Picture a lysine on a helix, its positive charge surrounded by greasy side chains. It sat in the middle of our site, on a thymidylate kinase-like domain-containing protein from Candidatus Moranbacteria.

The target sequence: MNIFFHHHTLPRIALFATLRYMKCITFSGVDGSGKSTQLQMLREKLERENWNVAYFHATEFSLANKIARFFKGQKTFEPGKEKAVTKASFFSLIIRQKFLLIDIFRFHLFLRKLKKENCDYLLSDRYFYDSVINMEYLASGRYLLFLSFIDAFIPRPDLALYFDAMPENIMSRINPPEQGIEYLRTKQELFQKKIKDWNMTVIDASKEKEIIFQEITEKNND

The starting minibinder, of 65 residues: MTPEEKLARAPFHRRGDKVELQDPDGNVVVAFDLRDYDEEAQREIEGFARFFNDVWSAYLKAVLG

Co-folded model of the target and the binder:
């Protein structure tokens, strides 16, 4: 009995009763940390062992199109309108939080579909944890009361992997993120604050690919 | 209608067999067609829509004053 999503709300009780015998493994971290490589390696191993494996990508889960429309509205909040920009940025964060909670609920419906398909594993390329971190990054140190409320609705995976990559190592790659090293440092700090609360297994992304994979498979067997 | 008033509109609306998520201007962004779900999931969709509308209203009161 290792598949348990816990929520402290009415939807939690109903969802808990319907989610059985599926192990959810999530892969969080910045681009270039090796998370997608490890996800693919694990997927191939589990499929060779005849497990029914489902794939989920939090960013591609329809929210990206809605966020793109709100980003168009965010352009009207340029610095030349400082008071209006501050309040409009606040509204942009409100809208983003609204859609995040809706996506978490849509995910509960997706899990019902997976139960009908008798899935054994769900592998998540990024998760709502990544979405929370992105929201906190955009808040630039401002406290988002509603985001703490939203966090409580996130189903807890059976294994939450956080790929901790040194920002300097990511910046030394051929295609480093255009946001620069401070973006990477800030996101790393934000994730570090959540490791305990989200019960994340920290993966040292500097290790060799095969060594990391052995750690992941050993943790999955626990 | 002010931007605040548009934002405060209830996001979810029931339209026949559909529970619709609407943007502040009233356009349908996402629709849950209840005919695609069993009775338990239908109740959860309807319950979530009511819950979310109430929480959204309370949240906006807290942050906008």
């Amino acid at each position: 009995m290792n598949i348990f999503f816990h929520h402290h709300t009415l939807p939690r009780i109903a969802l808990f009763a319907t989610l059985r015998y599926m192990k959810c493994i999530t892969f969080s971290g910045v681009d270039g940390s090796g998370k997608s490589t490890q996800l693919q390696m694990l997927r191939e191993k589990l499929e060779r062992e005849n497990w029914n494996v489902a794939y989920f990508h939090a960013t591609e889960f329809s929210l990206a199109n809605k966020i793109a429309r709100f980003f168009k509205g965010q352009k009207t909040f340029e610095p030349g309108k400082e008071k209006a920009v501050t309040k409009a940025s606040f509204f942009s964060l409100i809208i983003r939080q609204k859609f995040l909670l809706i996506d978490i609920f849509r995910f509960h419906l997706f899990l019902r579909k997976l139960k009908k398909e008798n899935c054994d594993y769900l592998l998540s390329d990024r998760y709502f944890y990544d979405s929370v971190i992105n929201m906190e990054y955009l808040a630039s140190g401002r406290y988002l009361l509603f985001l703490s409320f939203i966090d409580a609705f996130i189903p807890r995976p059976d294994l939450a992997l956080y790929f901790d990559a040194m920002p300097e190592n990511i910046m030394s790659r051929i295609n480093p993120p255009e946001q620069g090293i401070e973006y990477l440092r800030t996101k790393q700090e934000l994730f570090q604050k959540k490791i305990k609360d989200w019960n994340m297994t920290v993966i040292d992304a500097s290790k060799e690919k095969e060594i990391i994979f052995q750690e992941i498979t050993e943790k999955n067997n626990d | 209608m002010t931007p605040e008033e548009k934002l405060a509109r209830a996001p979810f609306h029931r339209r026949g067999d559909k529970v619709e998520l609407q943007d502040p201007d009233g356009n349908v962004v996402v629709a849950f067609d209840l005919r695609d779900y069993d009775e338990e999931a239908q109740r959860e969709i309807e319950g979530f829509a009511r819950f979310f509308n109430d929480v959204w209203s309370a949240y906006l009161k807290a942050v906008l004053g």

That lysine was target K98. The binder laid its second helix along the surrounding hydrophobic surface, from target F90 at one end to R112 at the other, with support from its first helix and three strands. The structures here were computed rather than measured, so take every effect on binding as a prediction.

## Trial 1: Along helix 2

With A41W/E44I/F51Y, the modelled interface deteriorated. In the parent, our running best, A41 touched target R112, E44 formed a salt bridge with it, and F51 lay against target F149 and F153. The variant could not be placed reliably. Losing the charge pair may have hurt, but so might the added bulk or hydroxyl.

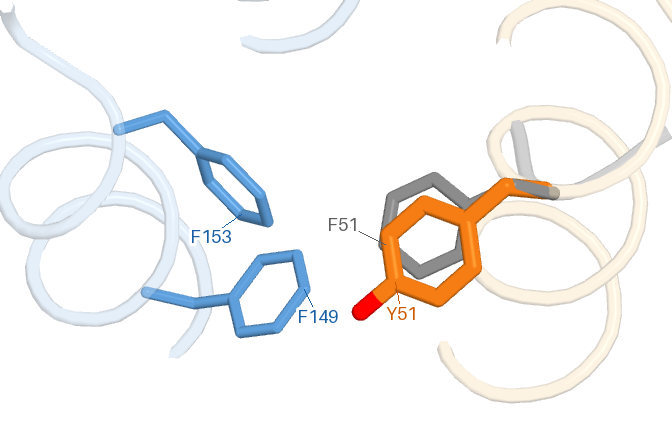
F51Y laid onto the parent's pose near target F149 and F153, with the old side chain gray, the new orange and the target's residues blue. These views use one predicted model apiece and draw its polar contacts as dashes; the text goes by what most predictions agree on, which may be fewer bonds.

## Trial 2: A helical glycine

G47A improved the modelled interface and was carried forward. Neither residue made steady contact with the target, although binder E44 gained a hydrogen bond to target H108. Alanine favors a helix more than glycine does, so it plausibly steadied helix 2.

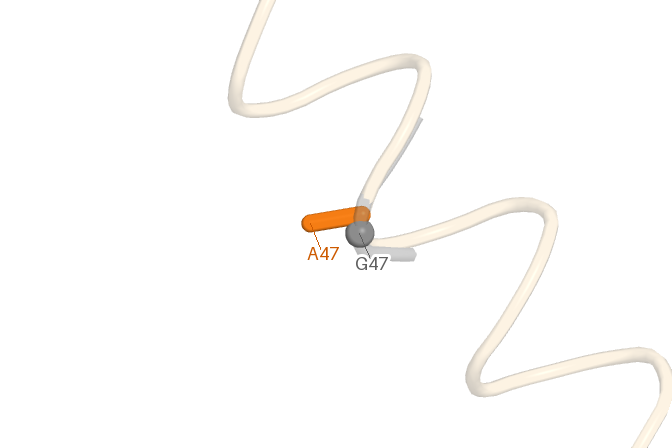
G47A, with no target residue near enough to draw.

## Trial 3: A ring on strand 3

After F32I, the modelled interface deteriorated sharply. The phenylalanine had rested against target F105, R106 and L109, and no dependable pose emerged without it. A shorter, branched side chain probably could not span that patch.

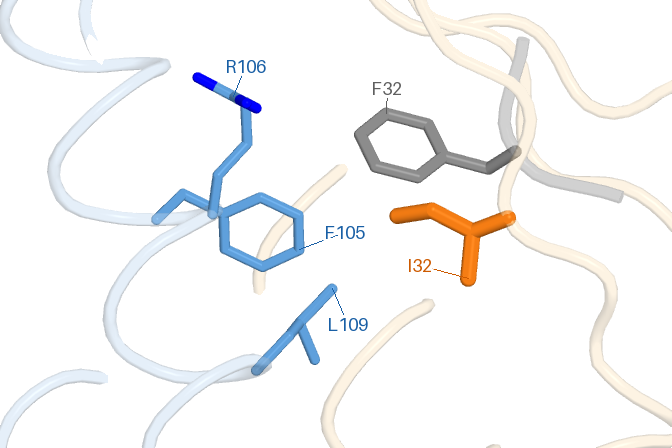
F32I beside target F105, R106 and L109.

## Trial 4: Two lysines and a methionine

E4K/F51K/F52M brought a large deterioration and left the pose uncertain. Binder E4 had paired with target K87, while F52 met target K98, L101 and I102. Putting a charge where F51 had faced target F149 and F153 looked costly, though no mutation was tested alone.

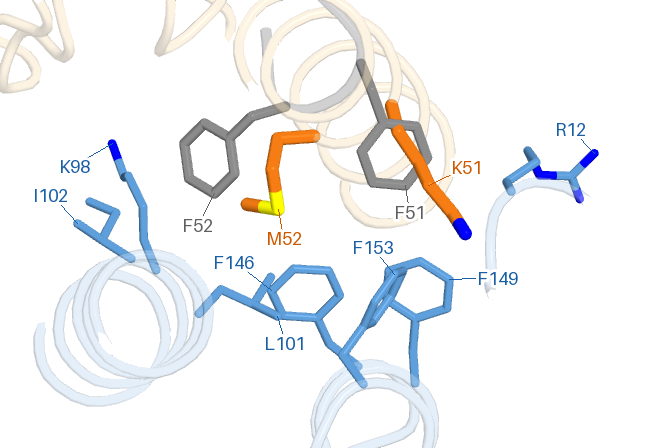
F52M and F51K with target residues including K98, L101, I102, F149 and F153.

## Trial 5: Proline in helix 2

V55P greatly improved the modelled interface, giving us a new parent. Valine had touched target F146 and F149, whereas proline made no lasting contact. The pose shifted: in helix 1, E4 reached target I95, E5 reached target F91, and the L7 backbone hydrogen-bonded to target K98. Binder L21 and Y59 lost some packing. Proline can bend a helix, so the benefit may have come from repositioning the binder.

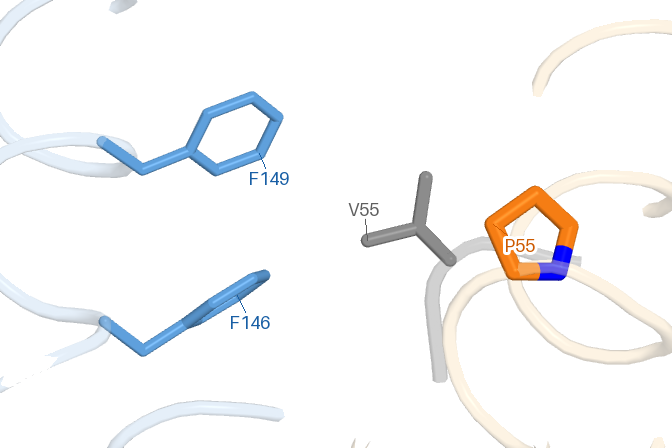
V55P near target F146 and F149.

## Trial 6: Tyrosine on strand 3

With V30Y, the modelled interface deteriorated greatly. Valine had met target L63, F99 and I102; tyrosine kept only L63 and added target R106. The binder moved and lost its newly gained helix 1 contacts, suggesting that the larger ring did not fit this parent's arrangement.

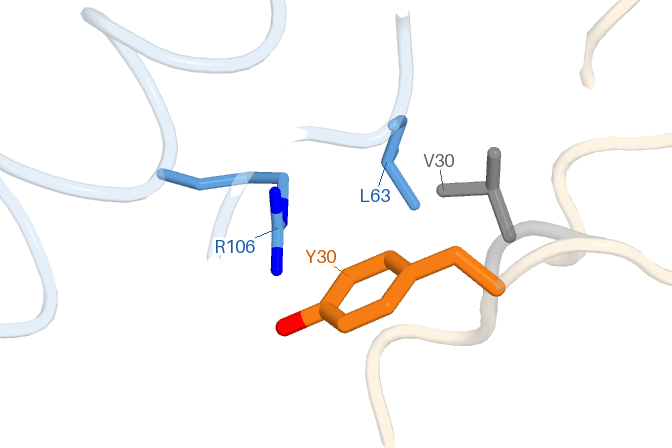
V30Y near target L63 and R106, with the old binder laid onto the new pose.

## Trial 7: Both ends of helix 2

E44K/I45T/L64S caused a steep deterioration, with no trustworthy pose. Lysine put a positive charge where E44 had paired with target R112. Small polar residues replaced I45, which had covered target F105 and L109, and L64, which had covered target F90 and F91. Any of these could have contributed.

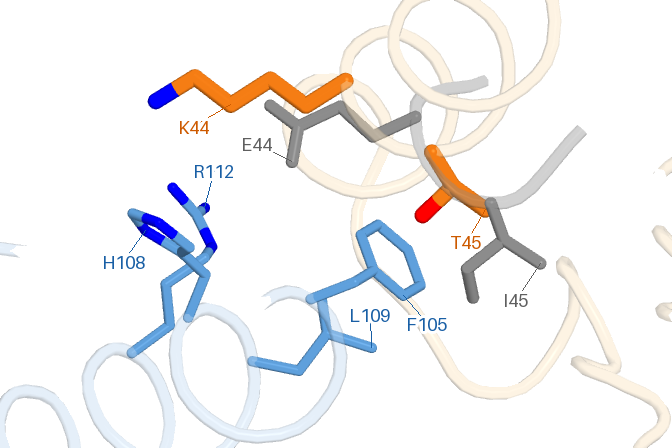
E44K and I45T beside target F105, H108, L109 and R112.

## Trial 8: Across both helices

The modelled interface deteriorated with E5Q/L7I/L60Y. All three positions kept their packing partners, but binder position 7 lost its backbone hydrogen bond to target K98, and binder F51 and F52 slipped off target L101. A subtle change in seating may have been responsible.

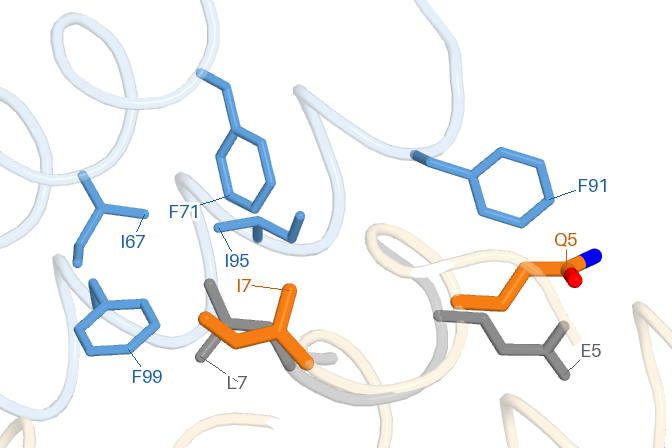
L7I and E5Q among target I67, F71, F91, I95 and F99.

## Trial 9: Around the central lysine

L7Q/A10Y/F52S made the modelled interface deteriorate severely. Binder L7 had nestled against target F71, I95 and F99; in the shifted pose, glutamine reached only target F91. Binder Y10 picked up target I95 and F99, and S52 traded hydrophobic packing for hydrogen bonds to target K98. Those additions apparently could not make up for the losses.

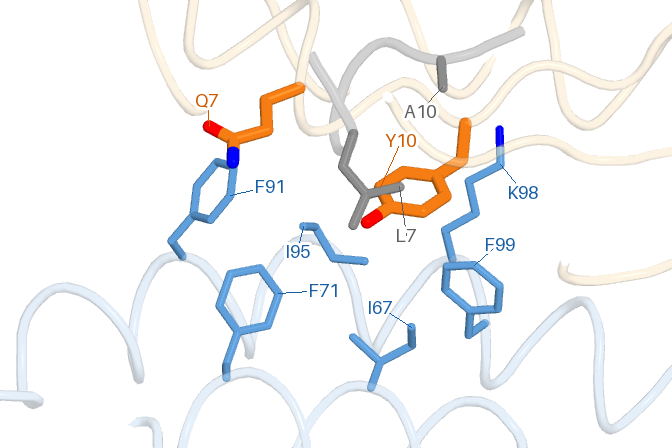
L7Q and A10Y with target residues including F71, F91, I95, K98 and F99.

## Trial 10: One carbon more

V29L left the modelled interface essentially unchanged, and the parent stayed. On strand 3, valine had contacted target I67 and F99, while leucine only grazed target L63 and F99. Binder L21 gained contact with target F99, perhaps compensating.

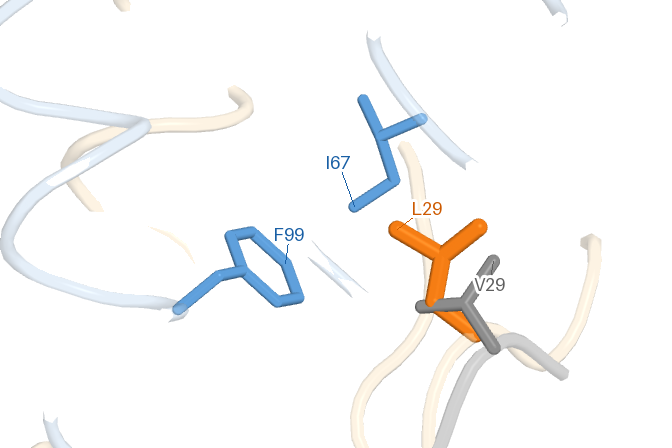
V29L near target I67 and F99.

## Trial 11: A leucine isomer

With L60I, the modelled interface held level, and the mutation was not kept. Both side chains reached target I94 from helix 2, suggesting that either hydrophobic shape served, although binder E4 and F51 shed some contacts.

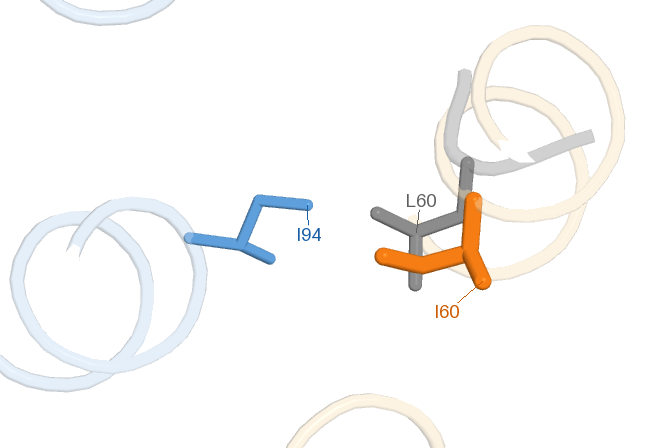
L60I beside target I94.

## Trial 12: Early turns of helix 2

E44S/I45T/F48P produced a large deterioration, and the binder found no convincing placement. Gone were the acid that paired with target R112, the isoleucine against target F105 and L109, and the ring over target L101, I102 and F105. Proline may also have distorted the helix here, but we could not separate these effects.

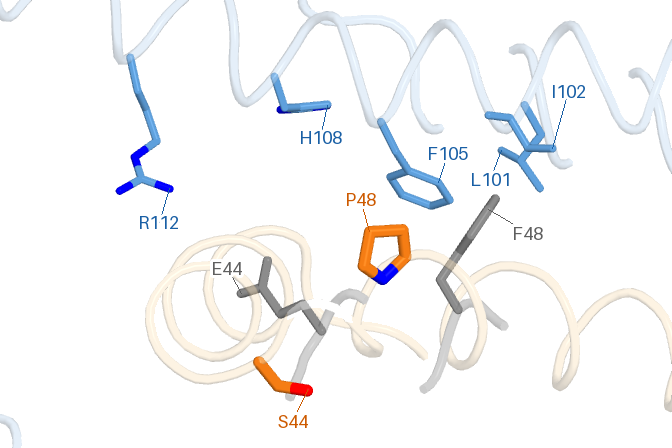
F48P and E44S with target L101, I102, F105, H108 and R112.

## Trial 13: Alanine on strand 2

Under L21A, the modelled interface deteriorated sharply. Leucine had only brushed target K98, F99 and I102, and alanine made no steady contact. Yet binder F51 and L64 also lost packing, so the leucine probably supported the binder's own fold.

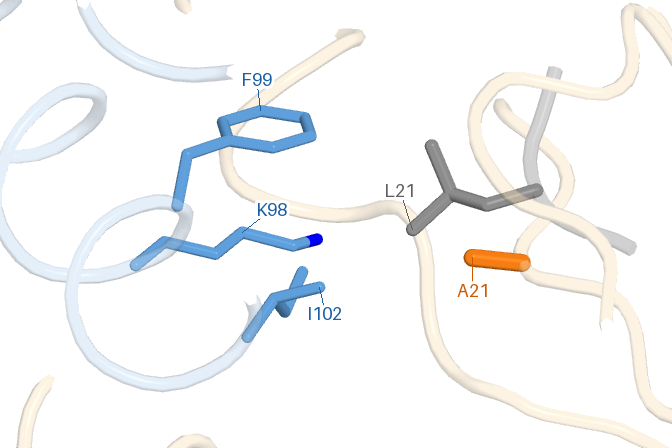
L21A near target K98, F99 and I102.

## Trial 14: An acid in a loop

A10D made no appreciable difference to the modelled interface and was left behind. Both residues hydrogen-bonded to target K98 through the backbone, which needs no particular side chain. The new acid formed no salt bridge.

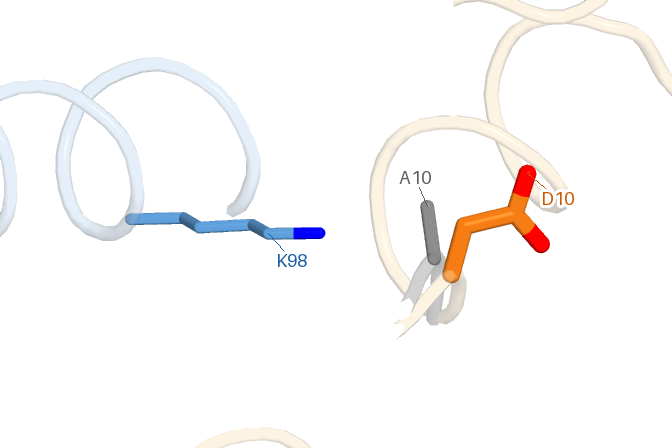
A10D beside target K98.

## Trial 15: Two tyrosines and a valine

R9Y/V30Y/P55V improved the modelled interface and became the parent. Binder position 9 still only skimmed target K98. Binder Y30 lay against target L63 and R106, hydrogen-bonding to the arginine, and the restored V55 regained target F146 and F149.

Remember that V30Y alone had done badly, without that hydrogen bond. Perhaps removing the proline let the tyrosine settle differently, though R9Y could also have mattered.

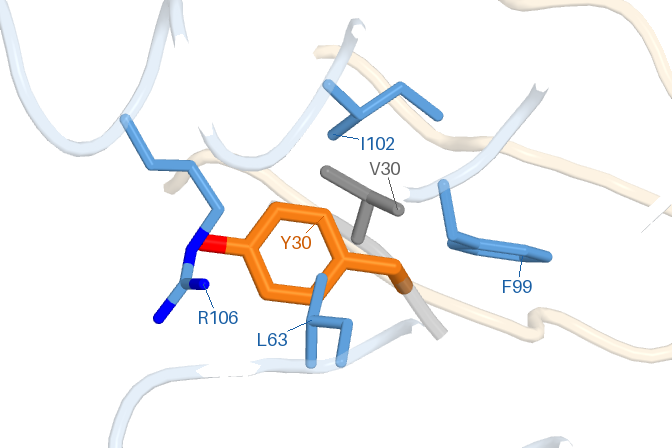
V30Y among target L63, F99, I102 and R106.

## Trial 16: Three scattered positions

After E4K/F52N/L64V, the modelled interface was much the same, so the parent remained. Binder K4 retained target F71 and I95 and hydrogen-bonded to target S92. Binder N52 scarcely reached the old ring's partners, and V64 kept target F91 but lost F90. So E4 and F52 seemed replaceable here, a caution against blaming their loss for earlier setbacks.

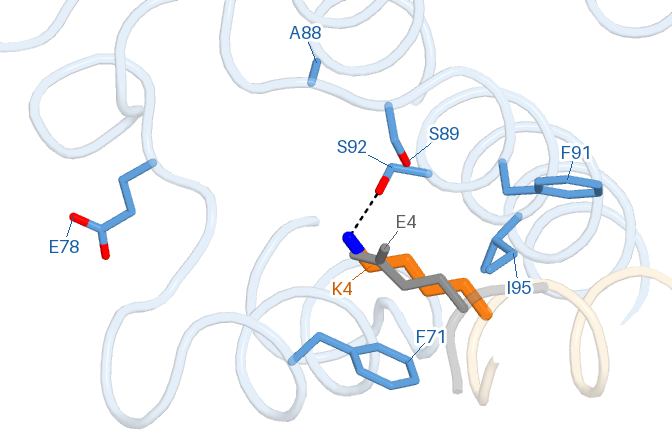
E4K with target residues including F71, A88, S92 and I95.

## Trial 17: The loop before helix 2

D38T led to a severe deterioration of the modelled interface. Aspartate had formed salt bridges with target R112 and K116; neutral threonine held neither. The pose shifted, and binder E40 and E44 lost packing, suggesting that the charge pairs anchored this end.

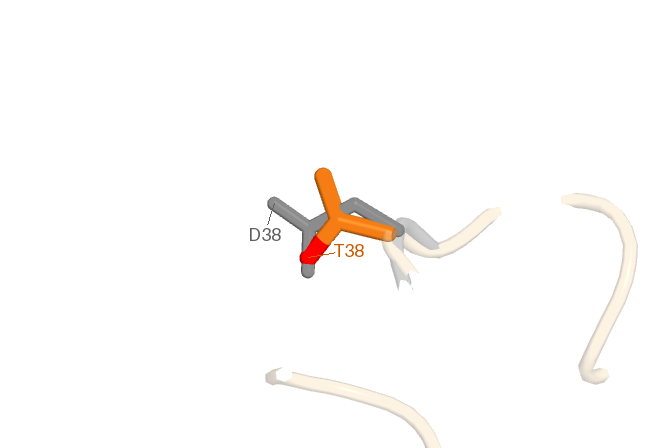
D38T with the old binder laid onto the new pose and no target residue near enough to draw.

## What the predictions favored

The best design came from trial 15. It differed from the start by R9Y/V30Y/G47A, and its modelled interface was greatly improved and confidently placed.

Its sequence: MTPEEKLAYAPFHRRGDKVELQDPDGNVVYAFDLRDYDEEAQREIEAFARFFNDVWSAYLKAVLG

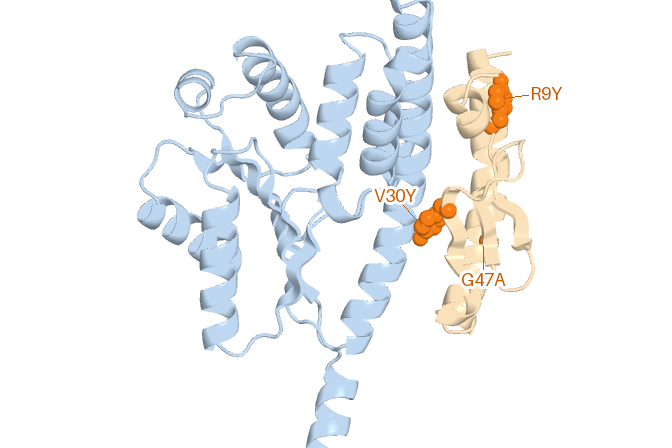
The final complex, with the target pale blue, the binder pale orange and side chains that differ from the start as orange spheres.

So what did this target want? The predictions favored broad hydrophobic coverage: binder L7 against target F71, I95 and F99, and an aromatic F32 against target F105, R106 and L109. On helix 2, I45, F48, F51, V55 and W56 continued that surface, although their individual importance was not established. Behind it, the models preferred a full-sized leucine at binder position 21 and alanine over glycine at 47.

They also favored well-placed polar partners: backbone hydrogen bonds to target K98, and acids facing target R112 and K116, most clearly binder D38, with E40 and E44 alongside. Tyrosine at binder position 30 suited target R106, but helped only in combination.

The changes to avoid, by these predictions, were shrinking binder F32 or L21, neutralizing D38, and combining loss of the E44 acid with polar replacements along the hydrophobic face of helix 2.